User: What chemical problem does this site on the anti-sigma F factor antagonist from Clostridia pose?

Expert: It mixes greasy leucines and isoleucines with serines and charged groups, so a binder has to cover nonpolar surface while satisfying polar neighbours. All structures and binding effects here are computed estimates, awaiting experimental confirmation.

User: Here are the sequences, with edits applying to the binder.

Target: MLLNTVTMDGSLVVKVKGELDLLTAETFRNLVERELNRGRAQNLILDMEHVSFIDSSGLGVILGRYRRIREQGGTMAIVGVKPHVKRILELAGIMGIIKIYEETDQALADVN

Starting binder, a 72-residue minibinder with two helices at the interface: SNNVNLSPETKEDFRDFAKFLEKQIKGLKKEAKALAKEVKDDDDDGKEELKKTIEQIKFAQYLLDEFLDNLQ

Structure prediction before any mutation:
Amino acid sequence: MLLNTVTMDGSLVVKVKGELDLLTAETFRNLVERELNRGRAQNLILDMEHVSFIDSSGLGVILGRYRRIREQGGTMAIVGVKPHVKRILELAGIMGIIKIYEETDQALADVN
Amino acid sequence: SNNVNLSPETKEDFRDFAKFLEKQIKGLKKEAKALAKEVKDDDDDGKEELKKTIEQIKFAQYLLDEFLDNLQ
């Protein structure tokens, strides 16, 4: 799993490449929490364009970031999910609480 | 990136997700019961909505069972 971050207009943009699963969930969680704790961003945009696989562990740490963002008064969005990942998010109920966009610019416009 | 030790904070994320799934399942079962009472034999749209709700229950239950096994 590869992770890249950038802060843009009060939003932390996290790009994930590879798998979000039991082997990677802790690393993902710790990186995102570390960046949020710097106090530079109120919102979180998770770019999943290059995510090939997600399981219950990945979904769990995503929900945890959603709750963290809500606690600080921000908004969380997901960007660029592939069809099979989108179906998992739908069936798990994540799309009921986190909006999904095709592009980062769309998410940036809406979370403010 | 190679350390699989799960912190208490990550375990709390997993427990919170299990609770989230339990709430989803409870709500979806209530919705399915209501749909089953209202759907007429010739209501194809209502039958399809019930089928989708049952699919959501099955998938949410599958995820919850996977998580409970992994939390041990």
């Amino acid at each position: 799993m590869l992770l890249n971050t950038v802060t843009m207009d009060g939003s932390l943009v996290v790009k994930v490449k590879g798998e979000l699963d039991l082997l990677t969930a802790e690393t993902f969680r710790n990186l995102v929490e570390r960046e949020l704790n710097r106090g530079r961003a109120q919102n979180l945009i998770l770019d999943m364009e290059h995510v090939s696989f997600i399981d219950s562990s990945g979904l769990g740490v995503i929900l945890g970031r959603y709750r963290r963002i809500r606690e600080q008064g921000g908004t969380m969005a997901i960007v660029g999910v592939k069809p099979h990942v989108k179906r998992i998010l739908e069936l798990a109920g994540i799309m009921g609480i986190i909006k999904i966009y095709e592009e980062t610019d769309q998410a940036l416009a809406d979370v403010n | 990136s190679n350390n699989v030790n799960l912190s208490p904070e990550t375990k709390e994320d997993f427990r919170d997700f299990a609770k989230f799934l339990e709430k989803q399942i409870k709500g979806l079962k209530k919705e399915a019961k209501a749909l089953a009472k209202e759907v007429k034999d010739d209501d194809d749209d209502g039958k399809e909505e019930l089928k989708k709700t049952i699919e959501q229950i099955k998938f949410a239950q599958y995820l919850l069972d996977e998580f409970l096994d992994n939390l041990q």

Each design is compared with the parent sequence, the best so far. What does F59L do?

Expert: Phe59, on helix 2, rests against target Ile88 and Leu91. The design ranks higher and becomes the parent sequence. Leu59 keeps only Leu91, but binder Phe17, Leu21 and Gln24 now reach target Ala92, perhaps because helix 1 settles closer.

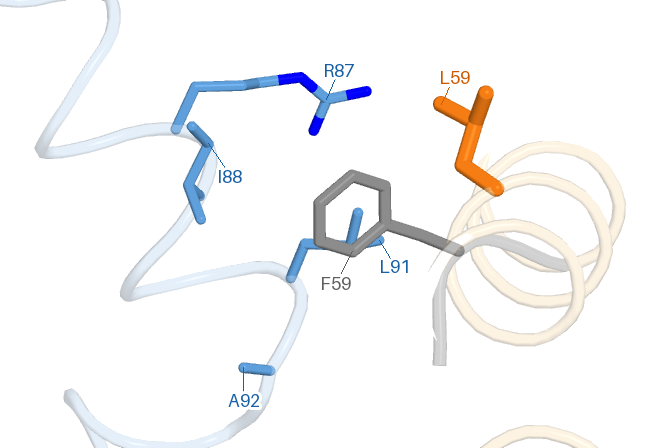
F59L beside target Ile88 and Leu91, with the old side chain gray, the new orange and the target blue. Dashes in these pictures mark polar contacts in a single prediction; some don't hold up in repeat predictions, and the text doesn't count them.

User: And F20W?

Expert: Phe20, on helix 1, lies against target Leu63, Gly93 and Ile97. The ranking is about level, so Phe20 stays. Tryptophan keeps Leu63 and Ile97 and hydrogen-bonds to the target's Ala92 backbone, possibly offsetting lost packing.

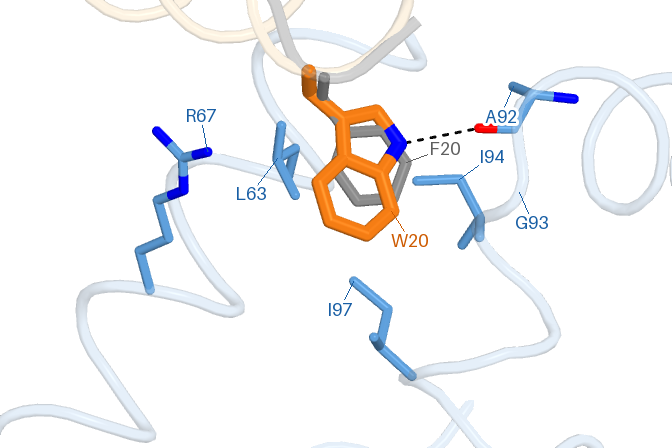
F20W among target Leu63, Ala92, Gly93 and Ile97.

User: What about F20S?

Expert: This replaces the same ring on that nonpolar patch. Predicted affinity is far lower, and no reliable binding arrangement emerges. Serine is probably too small and polar to cover the patch.

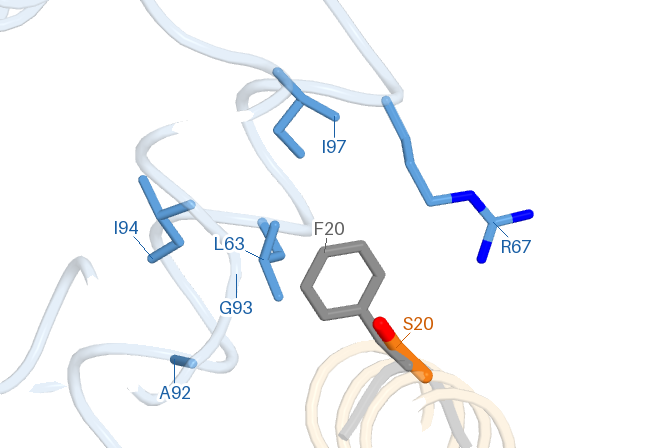
F20S with target Leu63, Gly93 and Ile97.

User: How does L63V fare?

Expert: Binder Leu63, on helix 2, grazes target Ser56, Leu59 and Ala92. The design ranks lower. Valine only brushes Ser56 and Leu91, suggesting that leucine's reach matters even where contact is light.

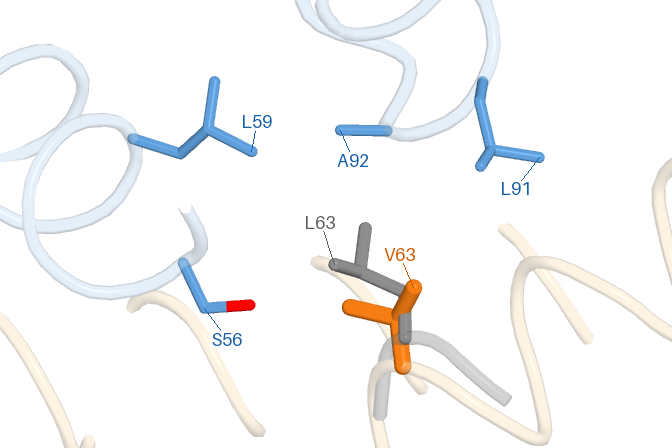
L63V near target Ser56, Leu59, Leu91 and Ala92.

User: And F20Y?

Expert: This adds a hydroxyl to the ring facing target Leu63, Gly93 and Ile97. Predicted affinity is lower. Tyrosine hydrogen-bonds to the target backbone at Ala92 and Gly93, but binder Gln24 loses contact there. The bonds may not repay the cost of burying a hydroxyl.

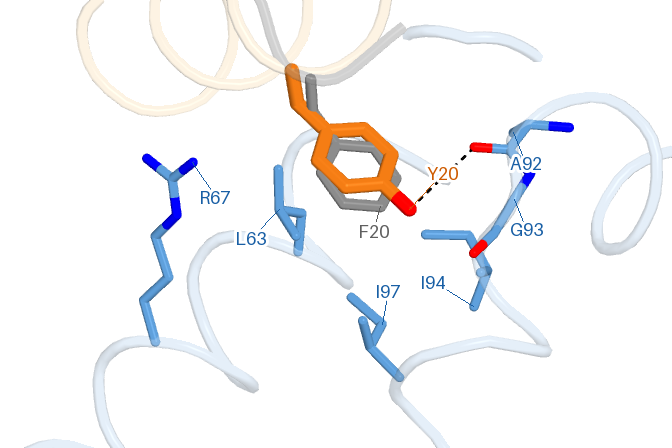
F20Y against target Leu63, Ala92, Gly93 and Ile97.

User: What happens with L6N and L59Y together?

Expert: Binder Leu6, in the opening loop, skims target Leu22 and Glu26, while binder Leu59 sits on target Leu91. The pair ranks lower. Asn6 remains marginal, Tyr59 adds target Ile88, and helix 1 loses its contacts with target Ala92. Neither edit can be blamed separately.

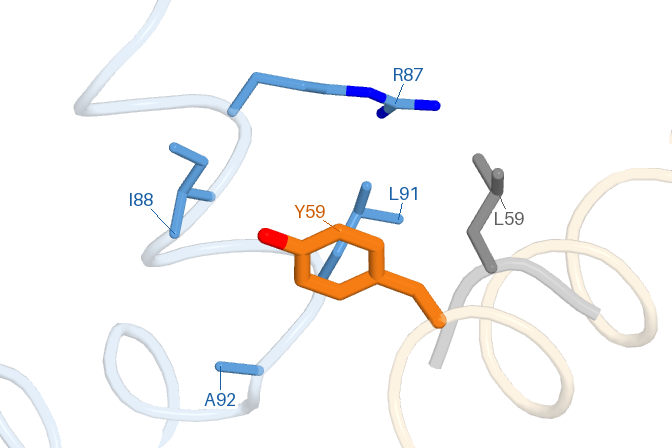
L59Y beside target Ile88, Leu91 and Ala92.

User: What does F17I do?

Expert: Phe17, on helix 1, spans target Ser56, Leu59, Gly60, Leu63 and Ala92. This design ranks far lower, with its placement uncertain. Glycine leaves room for a flat ring, which branched isoleucine probably cannot mimic.

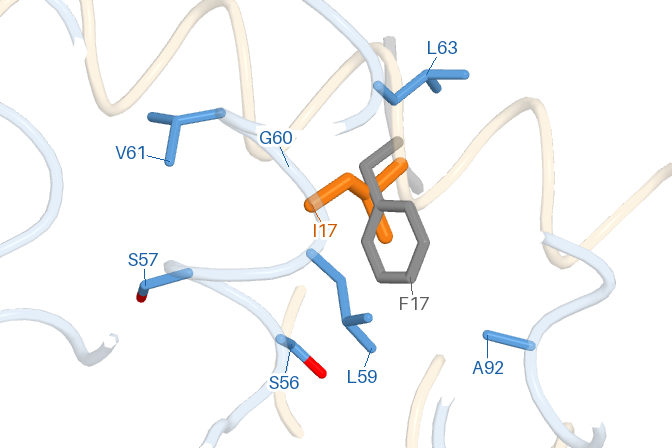
F17I overlaid on the parent's pose, with target Ser56, Leu59, Gly60 and Leu63.

User: And F67I with N70D?

Expert: On helix 2, Phe67 touches target Ser56, and Asn70 has no consistent partner. Predicted affinity is higher, and both edits join the parent sequence. Ile67 packs against Ser56 and adds a backbone hydrogen bond. Asp70 meets target Leu22 and hydrogen-bonds to Ser57, while binder Val4 and Leu6 also settle on Leu22. Either edit or both could be responsible.

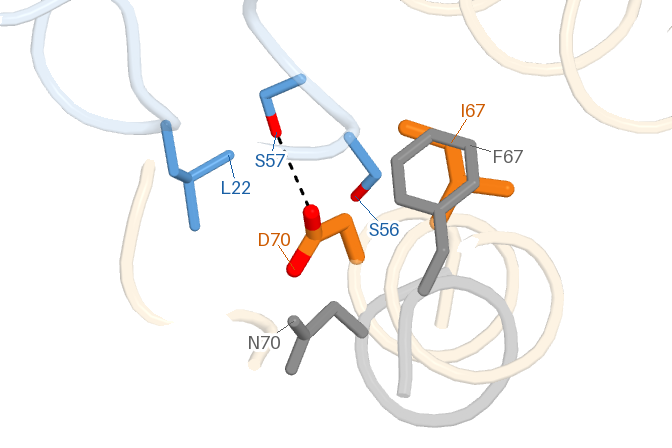
F67I and N70D by target Leu22, Ser56 and Ser57.

User: How about Q24L?

Expert: Gln24, on helix 1, now makes only glancing contact with target Ala92 and Gly93. The design ranks higher, so Leu24 is carried forward. It packs against Ala92, and binder Gln56 gains a hydrogen bond to the target's Leu91 backbone. A nonpolar side chain likely suits this greasy edge.

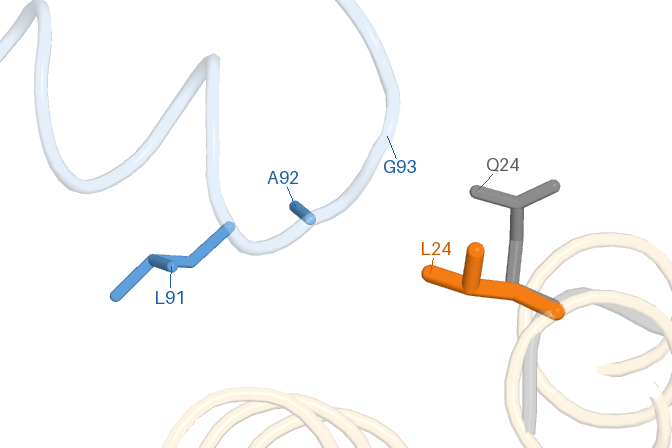
Q24L near target Leu91, Ala92 and Gly93.

User: What does E66L change?

Expert: Glu66, on helix 2, hydrogen-bonds to the side chain and backbone of target Ser56, but lies near negatively charged Asp55. Predicted affinity is lower. Leucine hardly reaches Ser56, so the bonds apparently outweigh any repulsion.

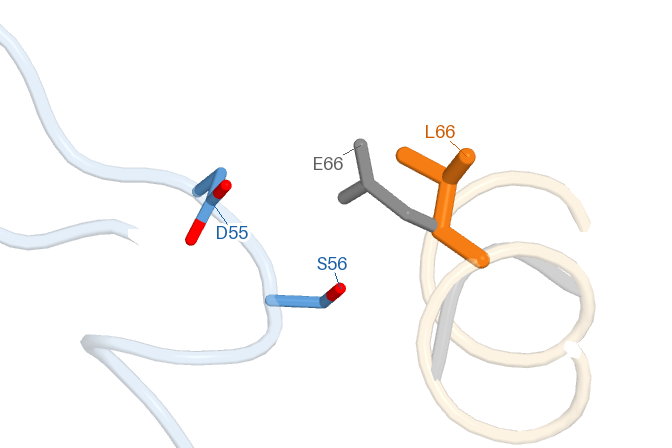
E66L beside target Asp55 and Ser56.

User: And E9Y?

Expert: Glu9, early in helix 1, leans on target Arg29. The design ranks far lower and has no dependable pose. Losing a negative charge near arginine could be the cause, as could the ring's bulk.

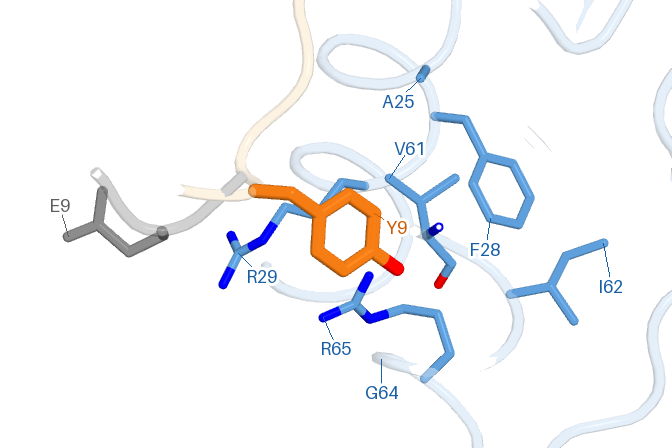
E9Y overlaid on the parent's pose, with target Arg29, Val61 and Arg65.

User: What about L24A?

Expert: Binder Leu24 covers target Ala92. With alanine, predicted affinity is lower. That contact and binder Gln56's hydrogen bond both vanish, suggesting that the position needs length as well as nonpolar character.

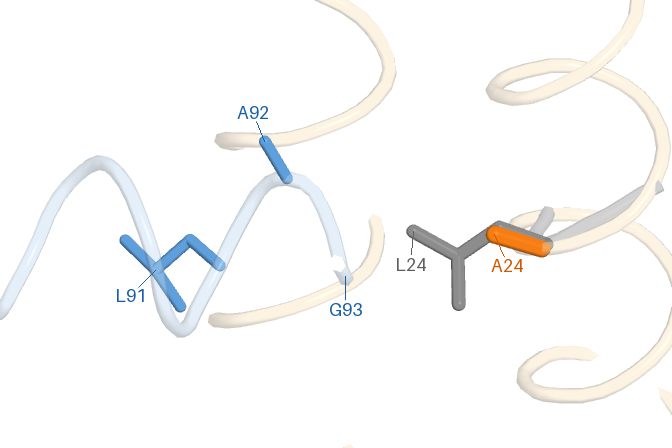
L24A with target Leu91, Ala92 and Gly93.

User: And L6R combined with L24A?

Expert: Binder Leu6 rests on target Leu22, and binder Leu24 on target Ala92. Together the edits rank far lower. Arg6 hydrogen-bonds to Leu22's backbone, but binder Val4 and Phe14 leave that residue, and Ala24 again lacks a partner. Since L24A alone costs less, arginine probably adds harm by disrupting the nonpolar cluster.

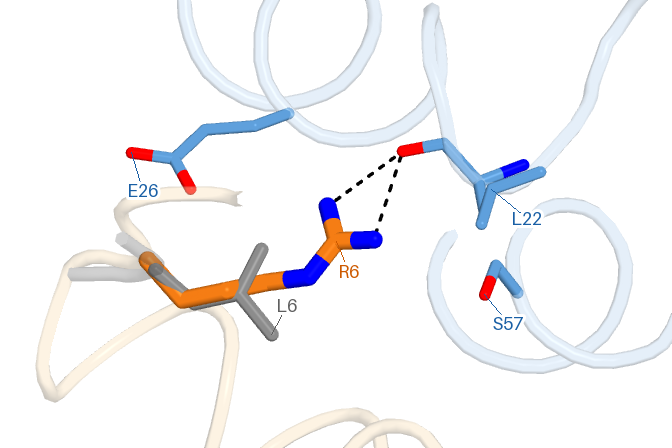
L6R near target Leu22, Glu26 and Ser57.

User: How do E55F and I67V fare?

Expert: On helix 2, Glu55 has no lasting contact, and Ile67 touches target Ser56. Predicted affinity is essentially unchanged, and neither edit is kept. Phe55 reaches target Leu91 and Val67 stays on Ser56, so the added contact brings no evident net gain.

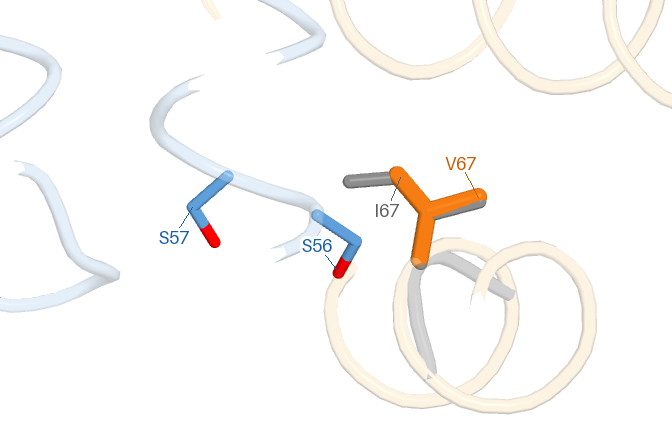
I67V beside target Ser56 and Ser57.

User: What about F20K?

Expert: Phe20 still covers target Leu63, Gly93 and Ile97. Predicted affinity is far lower, without a trustworthy model of the complex. Lysine likely fails to fill the ring's space and brings charge to a greasy patch near target Arg67.

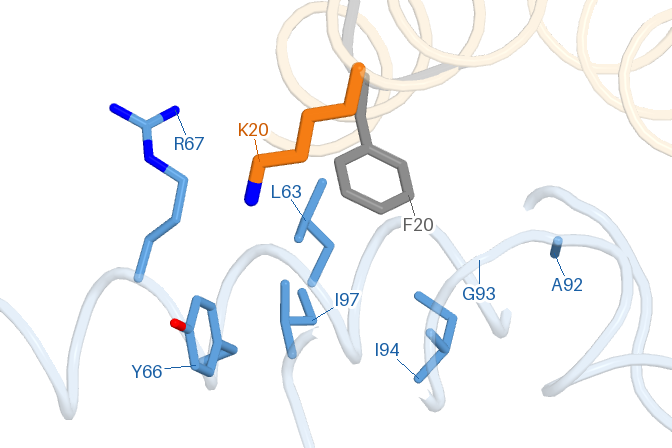
F20K overlaid on the parent's pose, with target Leu63, Arg67 and Ile97.

User: And I67T?

Expert: Binder Ile67 sits against target Ser56. The design ranks about the same, so isoleucine stays. Threonine makes only faint contact, suggesting that this packing contributes little.

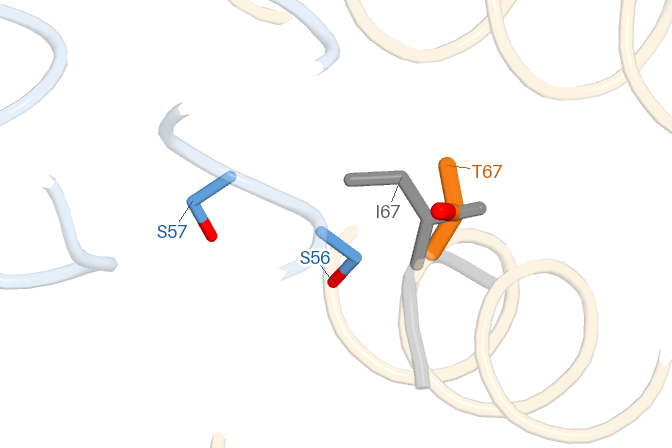
I67T by target Ser56 and Ser57.

User: What happens with D16N and E66L?

Expert: Asp16, on helix 1, forms a salt bridge with target Arg67, and binder Glu66 hydrogen-bonds to target Ser56. The combination ranks lower. Asn16 touches Arg67 without pairing charges, and Leu66 loses the hydrogen bonds. E66L alone also ranks lower, leaving the bridge's value unclear.

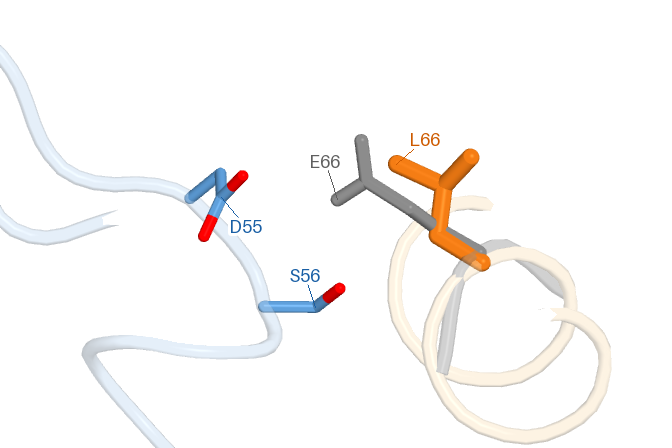
E66L with target Asp55 and Ser56.

User: And E9F?

Expert: This again replaces the glutamate against target Arg29. Predicted affinity is far lower, and the pose is unresolved. Phenylalanine fares like tyrosine, pointing to lost charge or added bulk rather than the hydroxyl.

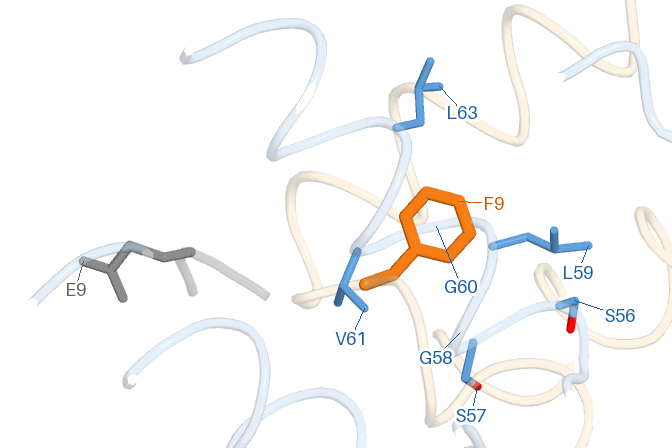
E9F overlaid on the parent's pose, with target Ser57, Gly60 and Val61.

User: What does L59F do?

Expert: Binder Leu59 contacts target Leu91, and this edit restores the starting residue. The ranking holds about steady, so leucine stays. The ring regains target Ile88. Leucine's earlier advantage may depend on surroundings that have since changed, though the contacts do not settle this.

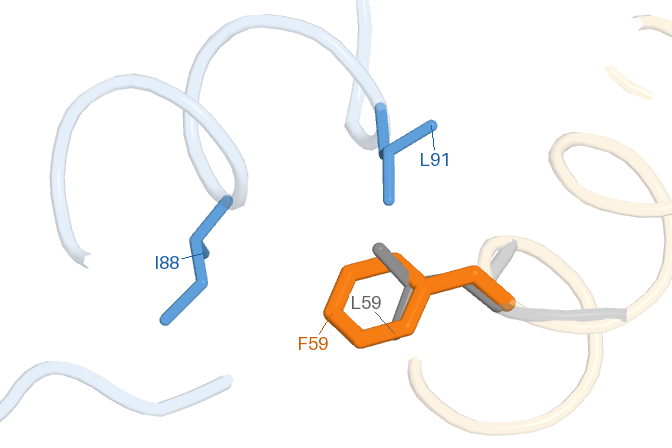
L59F beside target Ile88 and Leu91.

User: Which design is best overall?

Expert: The one carrying Q24L, F59L, F67I and N70D. It ranks far higher than the start, with a confidently predicted interface.

Final binder: SNNVNLSPETKEDFRDFAKFLEKLIKGLKKEAKALAKEVKDDDDDGKEELKKTIEQIKLAQYLLDEILDDLQ

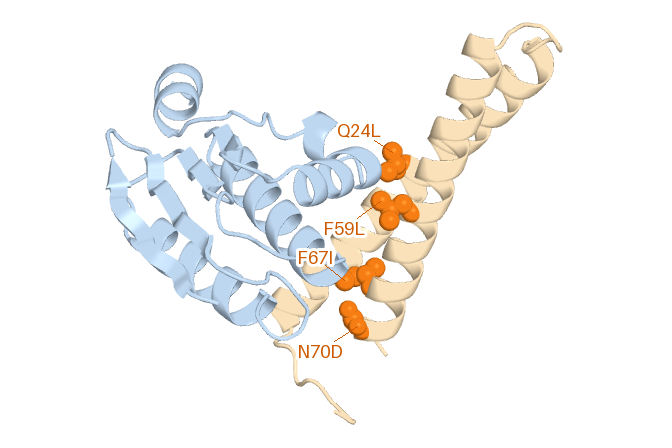
The final complex, with the target pale blue, the binder pale orange and changed side chains as orange spheres.

User: What does this target want from a binder?

Expert: The predictions favor a nonpolar core on helix 1: Phe17 over target Gly60, phenylalanine or tryptophan at 20 against target Leu63 and Ile97, and Leu24 on target Ala92. On helix 2, they favor leucine over valine at 63 and accept leucine or phenylalanine at 59. Binder Leu6 helps cover target Leu22, while position 67 tolerates smaller side chains.

Around that core, they favor Glu9 beside target Arg29 and Glu66 bonding to target Ser56. Binder Asp13 pairs with target Arg29 and Arg65, Asp16 with Arg67, and Asp70 with Ser57, though none is tested alone. Binder Ser7 and Thr10, which bond to target Glu26, are also untested.

The predictions argue against rings at 9, isoleucine at 17, serine, lysine or tyrosine at 20, alanine at 24, leucine at 66 and probably arginine at 6. A new hydrogen bond tends not to help when it comes at the expense of nonpolar packing.